Client: The target is a periplasmic binding family protein from Methylococcaceae, possibly a single domain of it: MKRLLVLGLTAALMPFSIAWADLYIIANKDLPATQLDKEDIAAIYLLKKKHWENGDDIMPINLPPQADARTRFTAEIFDSTPDKLGSYWDKMLFKGETPPVTQNSEQAVILFVERIKGAIGYVETKPQSPQIKVLQQFSSK

The starting nanobody, numbered sequentially along its chain, is: QVQLVESGGGLVQVGGSLRLSCVVSGSLFRLFDIGWYRQAPGKRREMVADITSGGDTNYAGSVKGRFTISRDNAKKTSYLQMNNVKPEDTGVYYCRLDLIDDYWGQGTQVTVSS

Predicted starting complex, target first:
Amino acid sequence: MKRLLVLGLTAALMPFSIAWADLYIIANKDLPATQLDKEDIAAIYLLKKKHWENGDDIMPINLPPQADARTRFTAEIFDSTPDKLGSYWDKMLFKGETPPVTQNSEQAVILFVERIKGAIGYVETKPQSPQIKVLQQFSSK
Amino acid sequence: QVQLVESGGGLVQVGGSLRLSCVVSGSLFRLFDIGWYRQAPGKRREMVADITSGGDTNYAGSVKGRFTISRDNAKKTSYLQMNNVKPEDTGVYYCRLDLIDDYWGQGTQVTVSS
């Protein structure tokens, strides 16, 4: 009589993690800018800065207001929510300025930035493309 | 978080002068137009002066020639110089960043006494 006591209860305690991703500000690898601060990014997305240092047009790319990355971007850059910038954009539209163009997904933003040298976008998933560089990263923490 | 703090209010005699300050915390100050507003008891809040990010100024007719708005981007501060004050200048004075409607200061009381 050999009693094999197999006490192998490894409870993998998976702690509940708040999965806040980093936010990446991305551009084409050939863009002359190497890093942007928060104020630079704000100026670009408000259309107050319209040209890169080499004279190329800046093309800021947005995501839909309800996208997680859009909410994160707006909180990070403007300390606000997308709906609270509506009055600013109503005033800008009255002056003949249109908001940054919206792409439907982070993948679409990545594809746009890969192809358009003056484009800037934001994503929560770090891009793996050699055609893209990161101009700024904001930690989830 | 962006916060705006007005200061420099108080009691001033008719014909006197007072300088109000608005200090802004955060990185947004340089990018936006700044407005000064006032509200007297029982009246609507009204524009007093504004200054654009580029430095262009605009004044309400009731204060033109008496008040001067300015900004110092390095100090993240707007100033409202009030000269030759009148009893009608009495009220709570507010500063505002013209981006988001929720970006108001707490206000500073100005009382003009005869």
């Amino acid at each position: 009589m050999k009693r094999l006591l197999v006490l192998g209860l490894t409870a993998a305690l998976m702690p509940f993690s708040i999965a806040w991703a980093d936010l990446y500000i991305i551009a084409n690898k050939d863009l002359p800018a190497t890093q942007l601060d928060k104020e630079d990014i704000a100026a670009i997305y408000l259309l107050k800065k319209k040209h890169w240092e080499n004279g190329d047009d800046i093309m800021p790319i947005n995501l839909p207001p309800q996208a997680d990355a859009r909410t994160r971007f707006t909180a990070e850059i403007f300390d606000s929510t997308p709906d609270k910038l509506g009055s600013y954009w109503d005033k800008m539209l009255f002056k003949g300025e249109t908001p940054p163009v919206t792409q439907n997904s982070e993948q679409a933003v990545i594809l746009f930035v890969e192809r358009i040298k003056g484009a800037i976008g934001y994503v929560e998933t770090k891009p793996q493309s050699p055609q893209i560089k990161v101009l700024q990263q904001f930690s989830s923490k | 978080q962006v916060q705006l703090v007005e200061s420099g209010g108080g009691l001033v005699q008719v014909g006197g002068s007072l300088r109000l300050s608005c200090v802004v915390s955060g990185s947004l100050f340089r990018l936006f137009d700044i407005g000064w507003y006032r509200q007297a008891p029982g009246k609507r809040r009204e524009m007093v002066a504004d200054i654009t990010s580029g430095g262009d100024t605009n004044y309400a007719g009731s204060v033109k020639g008496r008040f001067t708005i300015s900004r110092d981007n390095a100090k993240k501060t707007s100033y409202l110089q009030m000269n030759n004050v009148k009893p009608e200048d009495t009220g709570v004075y507010y500063c505002r960043l013209d981006l988001i409607d929720d970006y108001w200061g707490q206000g500073t009381q100005v009382t003009v006494s005869s």

Consultant: All structures and binding effects here are inferred by computation, not observed in experiments.

Client: What happens with R30N in the binder's CDR1 and D101G in CDR3?

Consultant: The pair is predicted to destabilize the complex, so the starting design remains the baseline. Binder R30 lies against target E39 and forms a salt bridge with it, which neutral asparagine cannot do. Binder D101 only grazes target S87. The variant has no reliable pose, so its new contacts are unknown.

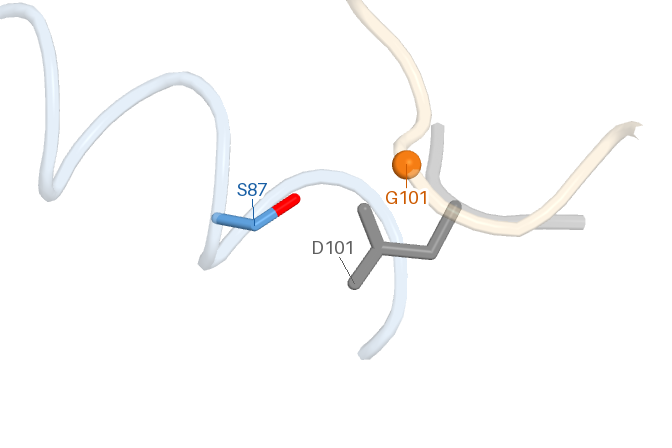
D101G near target S87, with the old side chain in gray, the new one in orange and target residues in blue. These views use one predicted model apiece and draw its polar contacts as dashes; the text goes by what most predictions agree on, which may be fewer bonds.

Client: And R30I alone?

Consultant: Predicted binding is weaker, and the baseline stays. Again no dependable pose emerges. Isoleucine offers hydrophobic bulk but no charge to pair with target E39, which suggests that this position benefits from arginine's long, positive side chain.

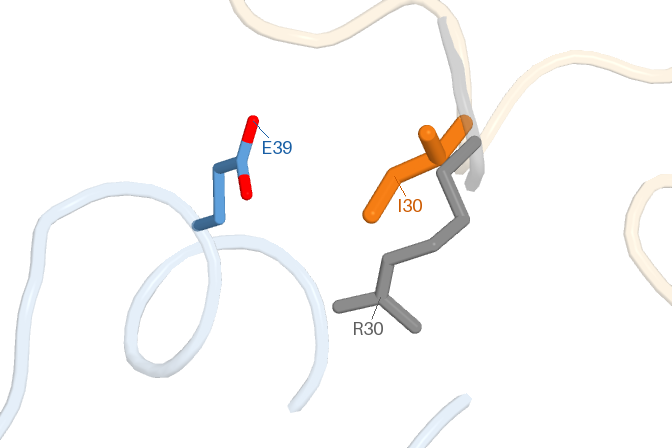
R30I beside target E39.

Client: What about L99V in CDR3?

Consultant: The modelled interaction gets stronger, and this becomes the baseline. Leucine rests against target L85 and Y88, whereas valine sits against L46 and Y88. Binder I100 now reaches target F78, and binder D33 gains salt bridges to target K48 and K91, though binder V2 loses a backbone hydrogen bond to target D79. The shorter side chain may let the loops settle more closely onto this hydrophobic patch.

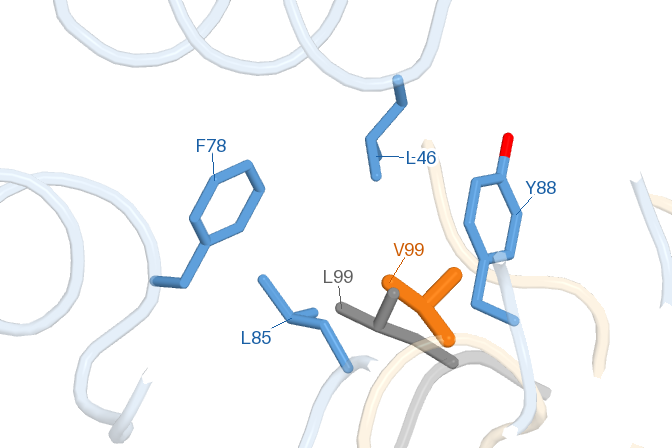
L99V among target L46, F78, L85 and Y88.

Client: How do D33N in CDR1 and D98Y in CDR3 fare together?

Consultant: They are predicted to destabilize the complex severely, and are not kept. In the baseline, binder D33 pairs with target K48 and K91, and binder D98 with K91. Both replacements remove a negative charge facing these lysines. That is a plausible cause, but there is no trustworthy pose, and the two effects cannot be separated.

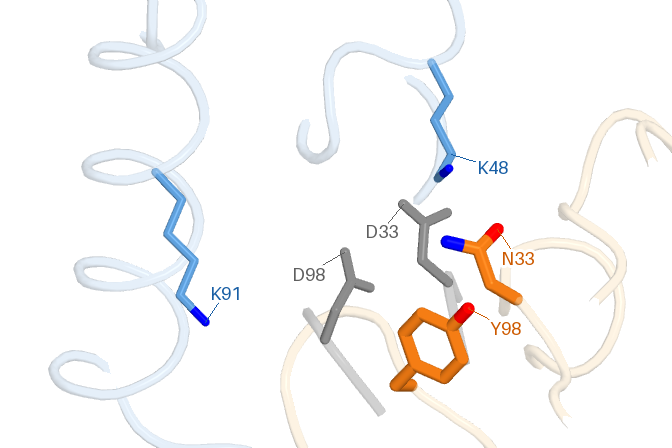
D33N and D98Y with target K48 and K91.

Client: What do L28I and L31V in CDR1 do?

Consultant: Predicted binding is much stronger, and both enter the baseline. Binder residue 28 keeps target E39 and F78 while trading A42 for K38. Residue 31 keeps target A42, A43 and its backbone hydrogen bond to K48, and exchanges side-chain contact with E39 and K48 for L46. Binder F29 and R30 gain backbone hydrogen bonds to target E39, although the R30–E39 and D33–K91 salt bridges go. The beta-branched side chains may seat CDR1 better along this helix, but neither earns the credit alone.

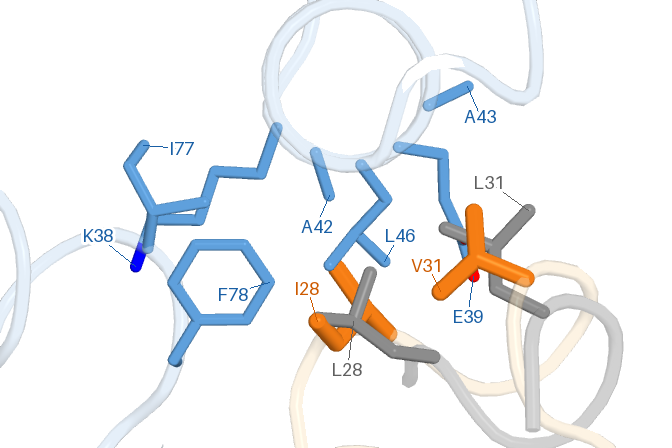
L28I and L31V with target K38, E39, A42, A43, L46 and F78.

Client: What if F32L in CDR1 is combined with I100L in CDR3?

Consultant: The modelled interaction is essentially unchanged, so the baseline stands. Binder residue 32 only brushes target K48 with either side chain. Leucine at 100 keeps target S80 and L85 but loses F78. Elsewhere, binder R30 switches its salt bridge from target D40 to E39. The gains and losses appear to balance.

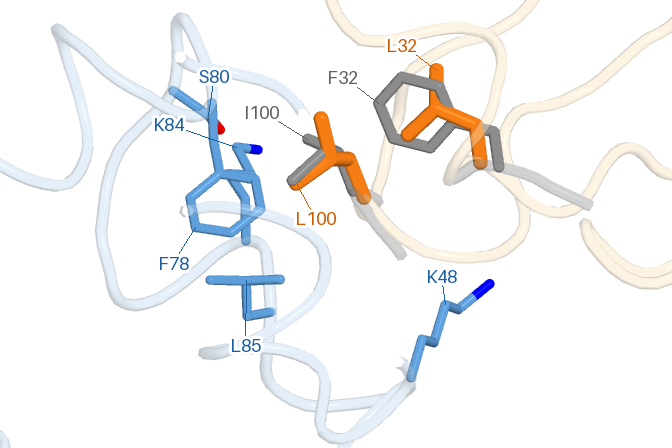
F32L and I100L with target K48, F78, S80 and L85.

Client: How about V99L, D101W and D102W, all in CDR3?

Consultant: Predicted binding is far weaker, and none is retained. Leucine at 99 keeps target L46, L85 and Y88 but loses F78. Binder W101 leans on target S87 and K91, giving up the aspartate's contacts with K84, including a backbone hydrogen bond. Binder W102 only skims target K84 and S87, in place of a salt bridge to K84. Binder I100 also loses target F78, S80 and L85, so the added bulk may displace the loop.

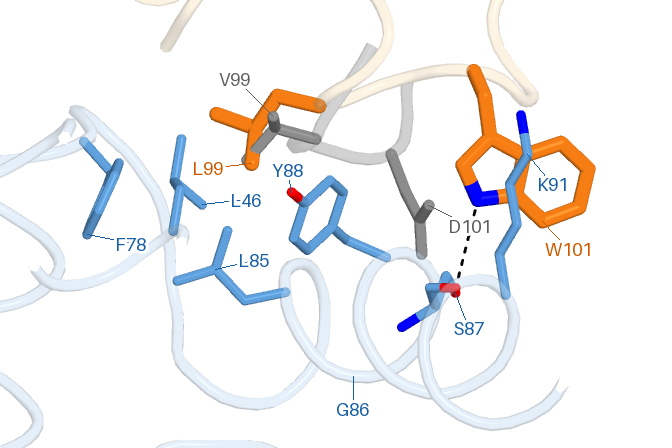
V99L and D101W with target L46, F78, L85, S87, Y88 and K91.

Client: And I28S and V31L in CDR1, with S53G in CDR2?

Consultant: This set is predicted to destabilize the complex greatly, leaving the baseline in place. No credible pose is available. Serine probably cannot replace binder I28's packing against target K38, E39 and F78, and V31L reverses part of an earlier gain at target A42, A43 and L46. Binder S53 has only marginal contact with target K48, so the CDR1 mutations are the likelier causes.

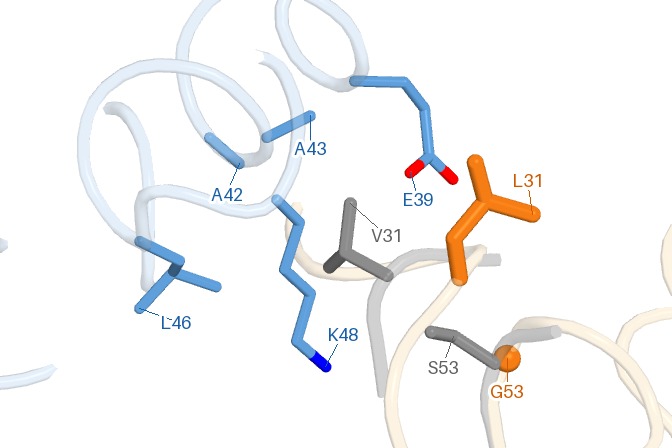
V31L and S53G laid onto the baseline's pose, with target E39, A42, A43, L46 and K48.

Client: What does I100L do by itself?

Consultant: Predicted binding is about the same, and the mutation is not adopted. Leucine again holds target S80 and L85 while losing F78. Binder Y103 gains a hydrogen bond to target S80, while binder D98 loses a salt bridge to target K48. Position 100 seems to accept either isomer.

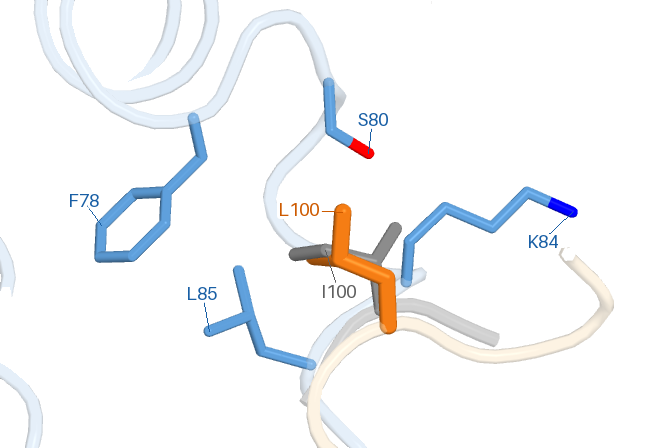
I100L with target F78, S80, K84 and L85.

Client: And I100L together with D102Y and Y103L in CDR3?

Consultant: The modelled interaction gets much stronger, and all three join the baseline. Binder Y102 replaces the salt bridge to target K84 with packing against that lysine and a hydrogen bond to S80. Binder L100 only lightly contacts target F78, S80 and L85. L103 has no lasting target contact, giving up the old tyrosine's hydrogen bond to the D79 backbone. Since I100L alone is neutral, the gain probably involves the other two, with Y102 the most visible candidate.

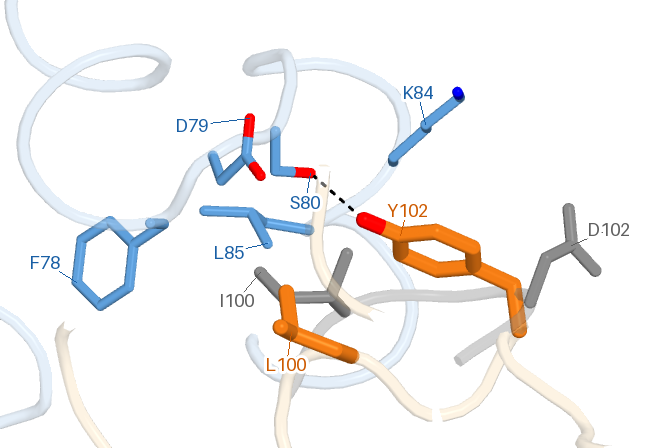
I100L and D102Y with target F78, D79, S80, K84 and L85.

Client: What comes of V99T and Y102H?

Consultant: The modelled interaction gets far weaker, so both are discarded. Threonine still meets target L46 and Y88, but brings a polar hydroxyl to a hydrophobic patch. Histidine loses the hydrogen bond to target S80 and scarcely reaches K84. Binder D98 also loses its salt bridge to target K48. Either mutation could contribute.

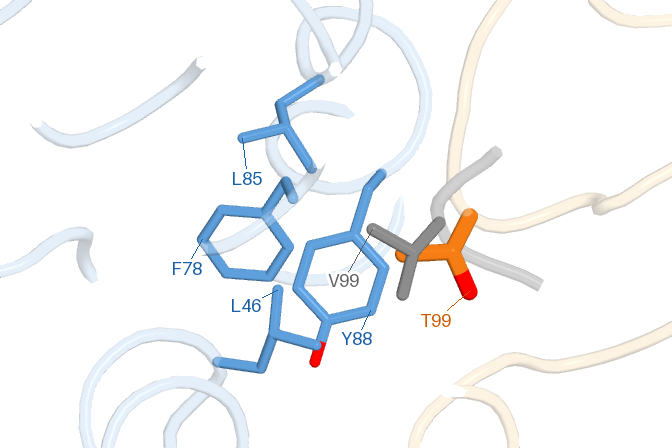
V99T among target L46, F78, L85 and Y88.

Client: What about D98E and L100I?

Consultant: Predicted binding is much weaker, and the baseline holds. Glutamate keeps the charge at binder position 98 but loses the salt bridge to target K48, merely grazing Y88 and K91. Binder I100 rests on target S80, while binder Y102 loses its hold on S80 and K84. The two isomers at 100 are comparable in an earlier baseline, which casts suspicion on D98E without isolating it.

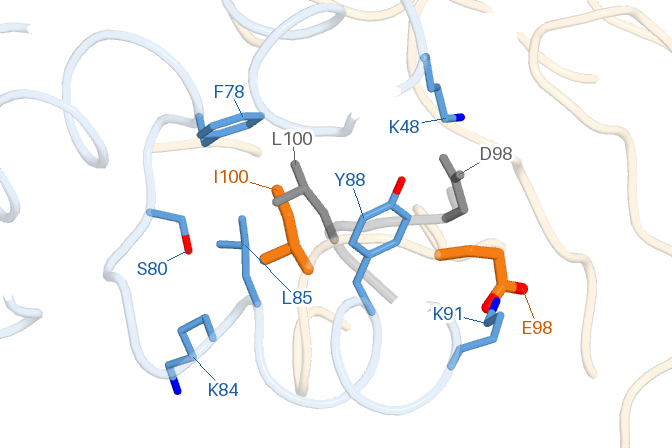
D98E and L100I with target K48, F78, S80, K84, L85, Y88 and K91.

Client: And D98E with V99I and D101S?

Consultant: These are predicted to destabilize the complex sharply, and are set aside. Here binder E98 pairs with target K48 and K91, and I99 adds F78 and L85 to valine's L46 and Y88. However, S101 loses the aspartate's hydrogen bond to target S87 and salt bridge to K91. Binder I28, V31 and Y102 also lose their links to target F78, L46 and S80, respectively. Extra contacts at the mutated positions may come at the expense of the surrounding fit.

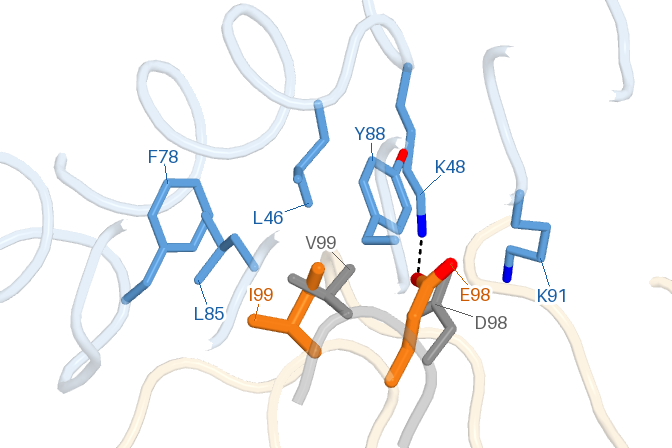
D98E and V99I with target L46, K48, F78, L85, Y88 and K91.

Client: How does a design with R30Y, D33Y and L100V fare?

Consultant: Predicted binding is far weaker, so the baseline is unchanged. In that baseline, binder R30 forms salt bridges with target D37 and D40, binder D33 pairs with target K48, and binder L100 makes only slight contact. Tyrosines cannot supply those charge pairs, which is a likely explanation, although the variant's pose is too uncertain to read.

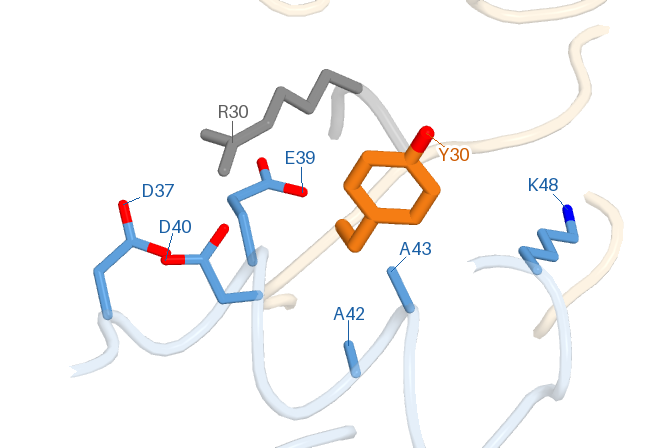
R30Y laid onto the baseline's pose, with target D37, E39, D40, A42, A43 and K48.

Client: What does S53M in CDR2 do?

Consultant: It leaves the modelled interaction roughly level and is not carried forward. Methionine lies against target K48, which serine hardly reaches, and binder V31 gains contact with target E39. The added contacts bring no clear predicted benefit, perhaps because this position is peripheral.

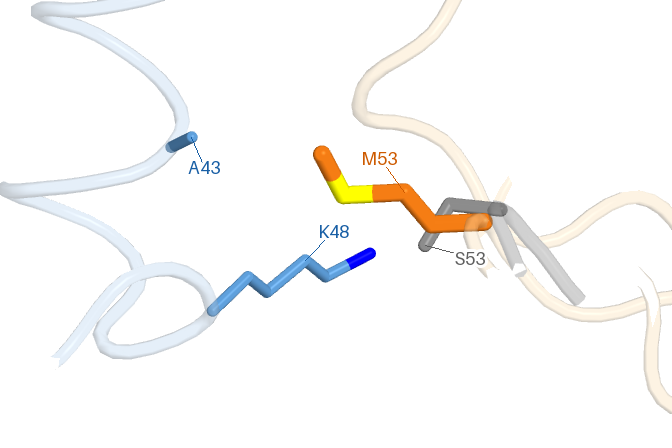
S53M near target A43 and K48.

Client: And Y102F?

Consultant: Predicted binding is weaker, so tyrosine stays. Phenylalanine preserves the packing against target K84 but lacks the hydroxyl that bonds to S80. New contacts from binder S27 to target K38 and D79 do not compensate. Since only the hydroxyl is removed, its hydrogen bond probably matters.

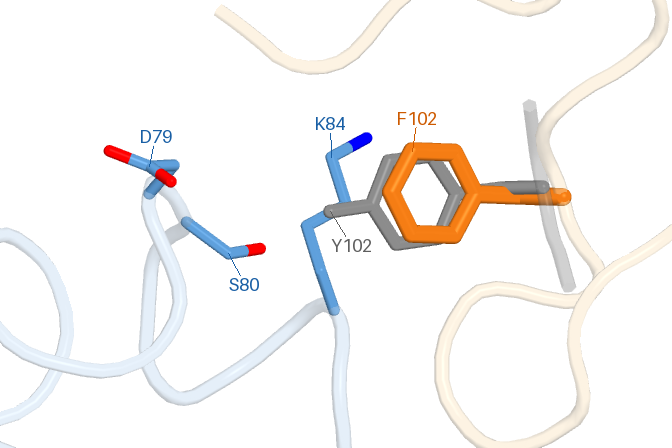
Y102F with target D79, S80 and K84.

Client: Which design is best overall?

Consultant: The one carrying L28I, L31V, L99V, I100L, D102Y and Y103L. Its interface is modelled with confidence, and its predicted binding is much stronger than the starting design's. Its sequence is: QVQLVESGGGLVQVGGSLRLSCVVSGSIFRVFDIGWYRQAPGKRREMVADITSGGDTNYAGSVKGRFTISRDNAKKTSYLQMNNVKPEDTGVYYCRLDVLDYLWGQGTQVTVSS

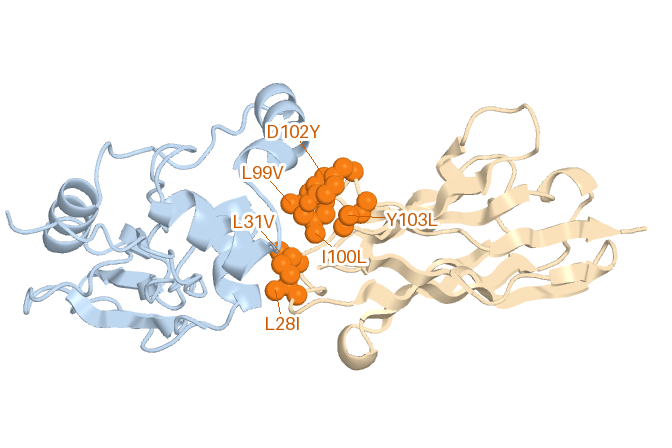
The final complex, with the target in pale blue, the binder in pale orange and side chains that differ from the start as orange spheres.

Client: So what does this target want from a binder?

Consultant: The predictions favor compact, beta-branched hydrophobic side chains at three binder positions: I28 against target K38, E39 and F78, V31 against A42, A43 and L46, and V99 against L46 and Y88. Around them, they favor complementary charges, with binder R30 facing target D37 and D40, binder D33 and D98 facing K48, and binder D101 facing K91 and bonding to S87. At binder position 102, they favor tyrosine, with its ring on target K84 and its hydroxyl at S80.

Binder positions 32, 53 and 100 appear to tolerate some change. The predictions argue against replacing R30 with a neutral residue, enlarging V99 to leucine or removing Y102's hydroxyl. Designs that neutralize D33, D98 or D101, lengthen D98, put polar residues at 28 or 99, or crowd CDR3 with tryptophans also fare poorly, though that evidence comes only from combined mutations.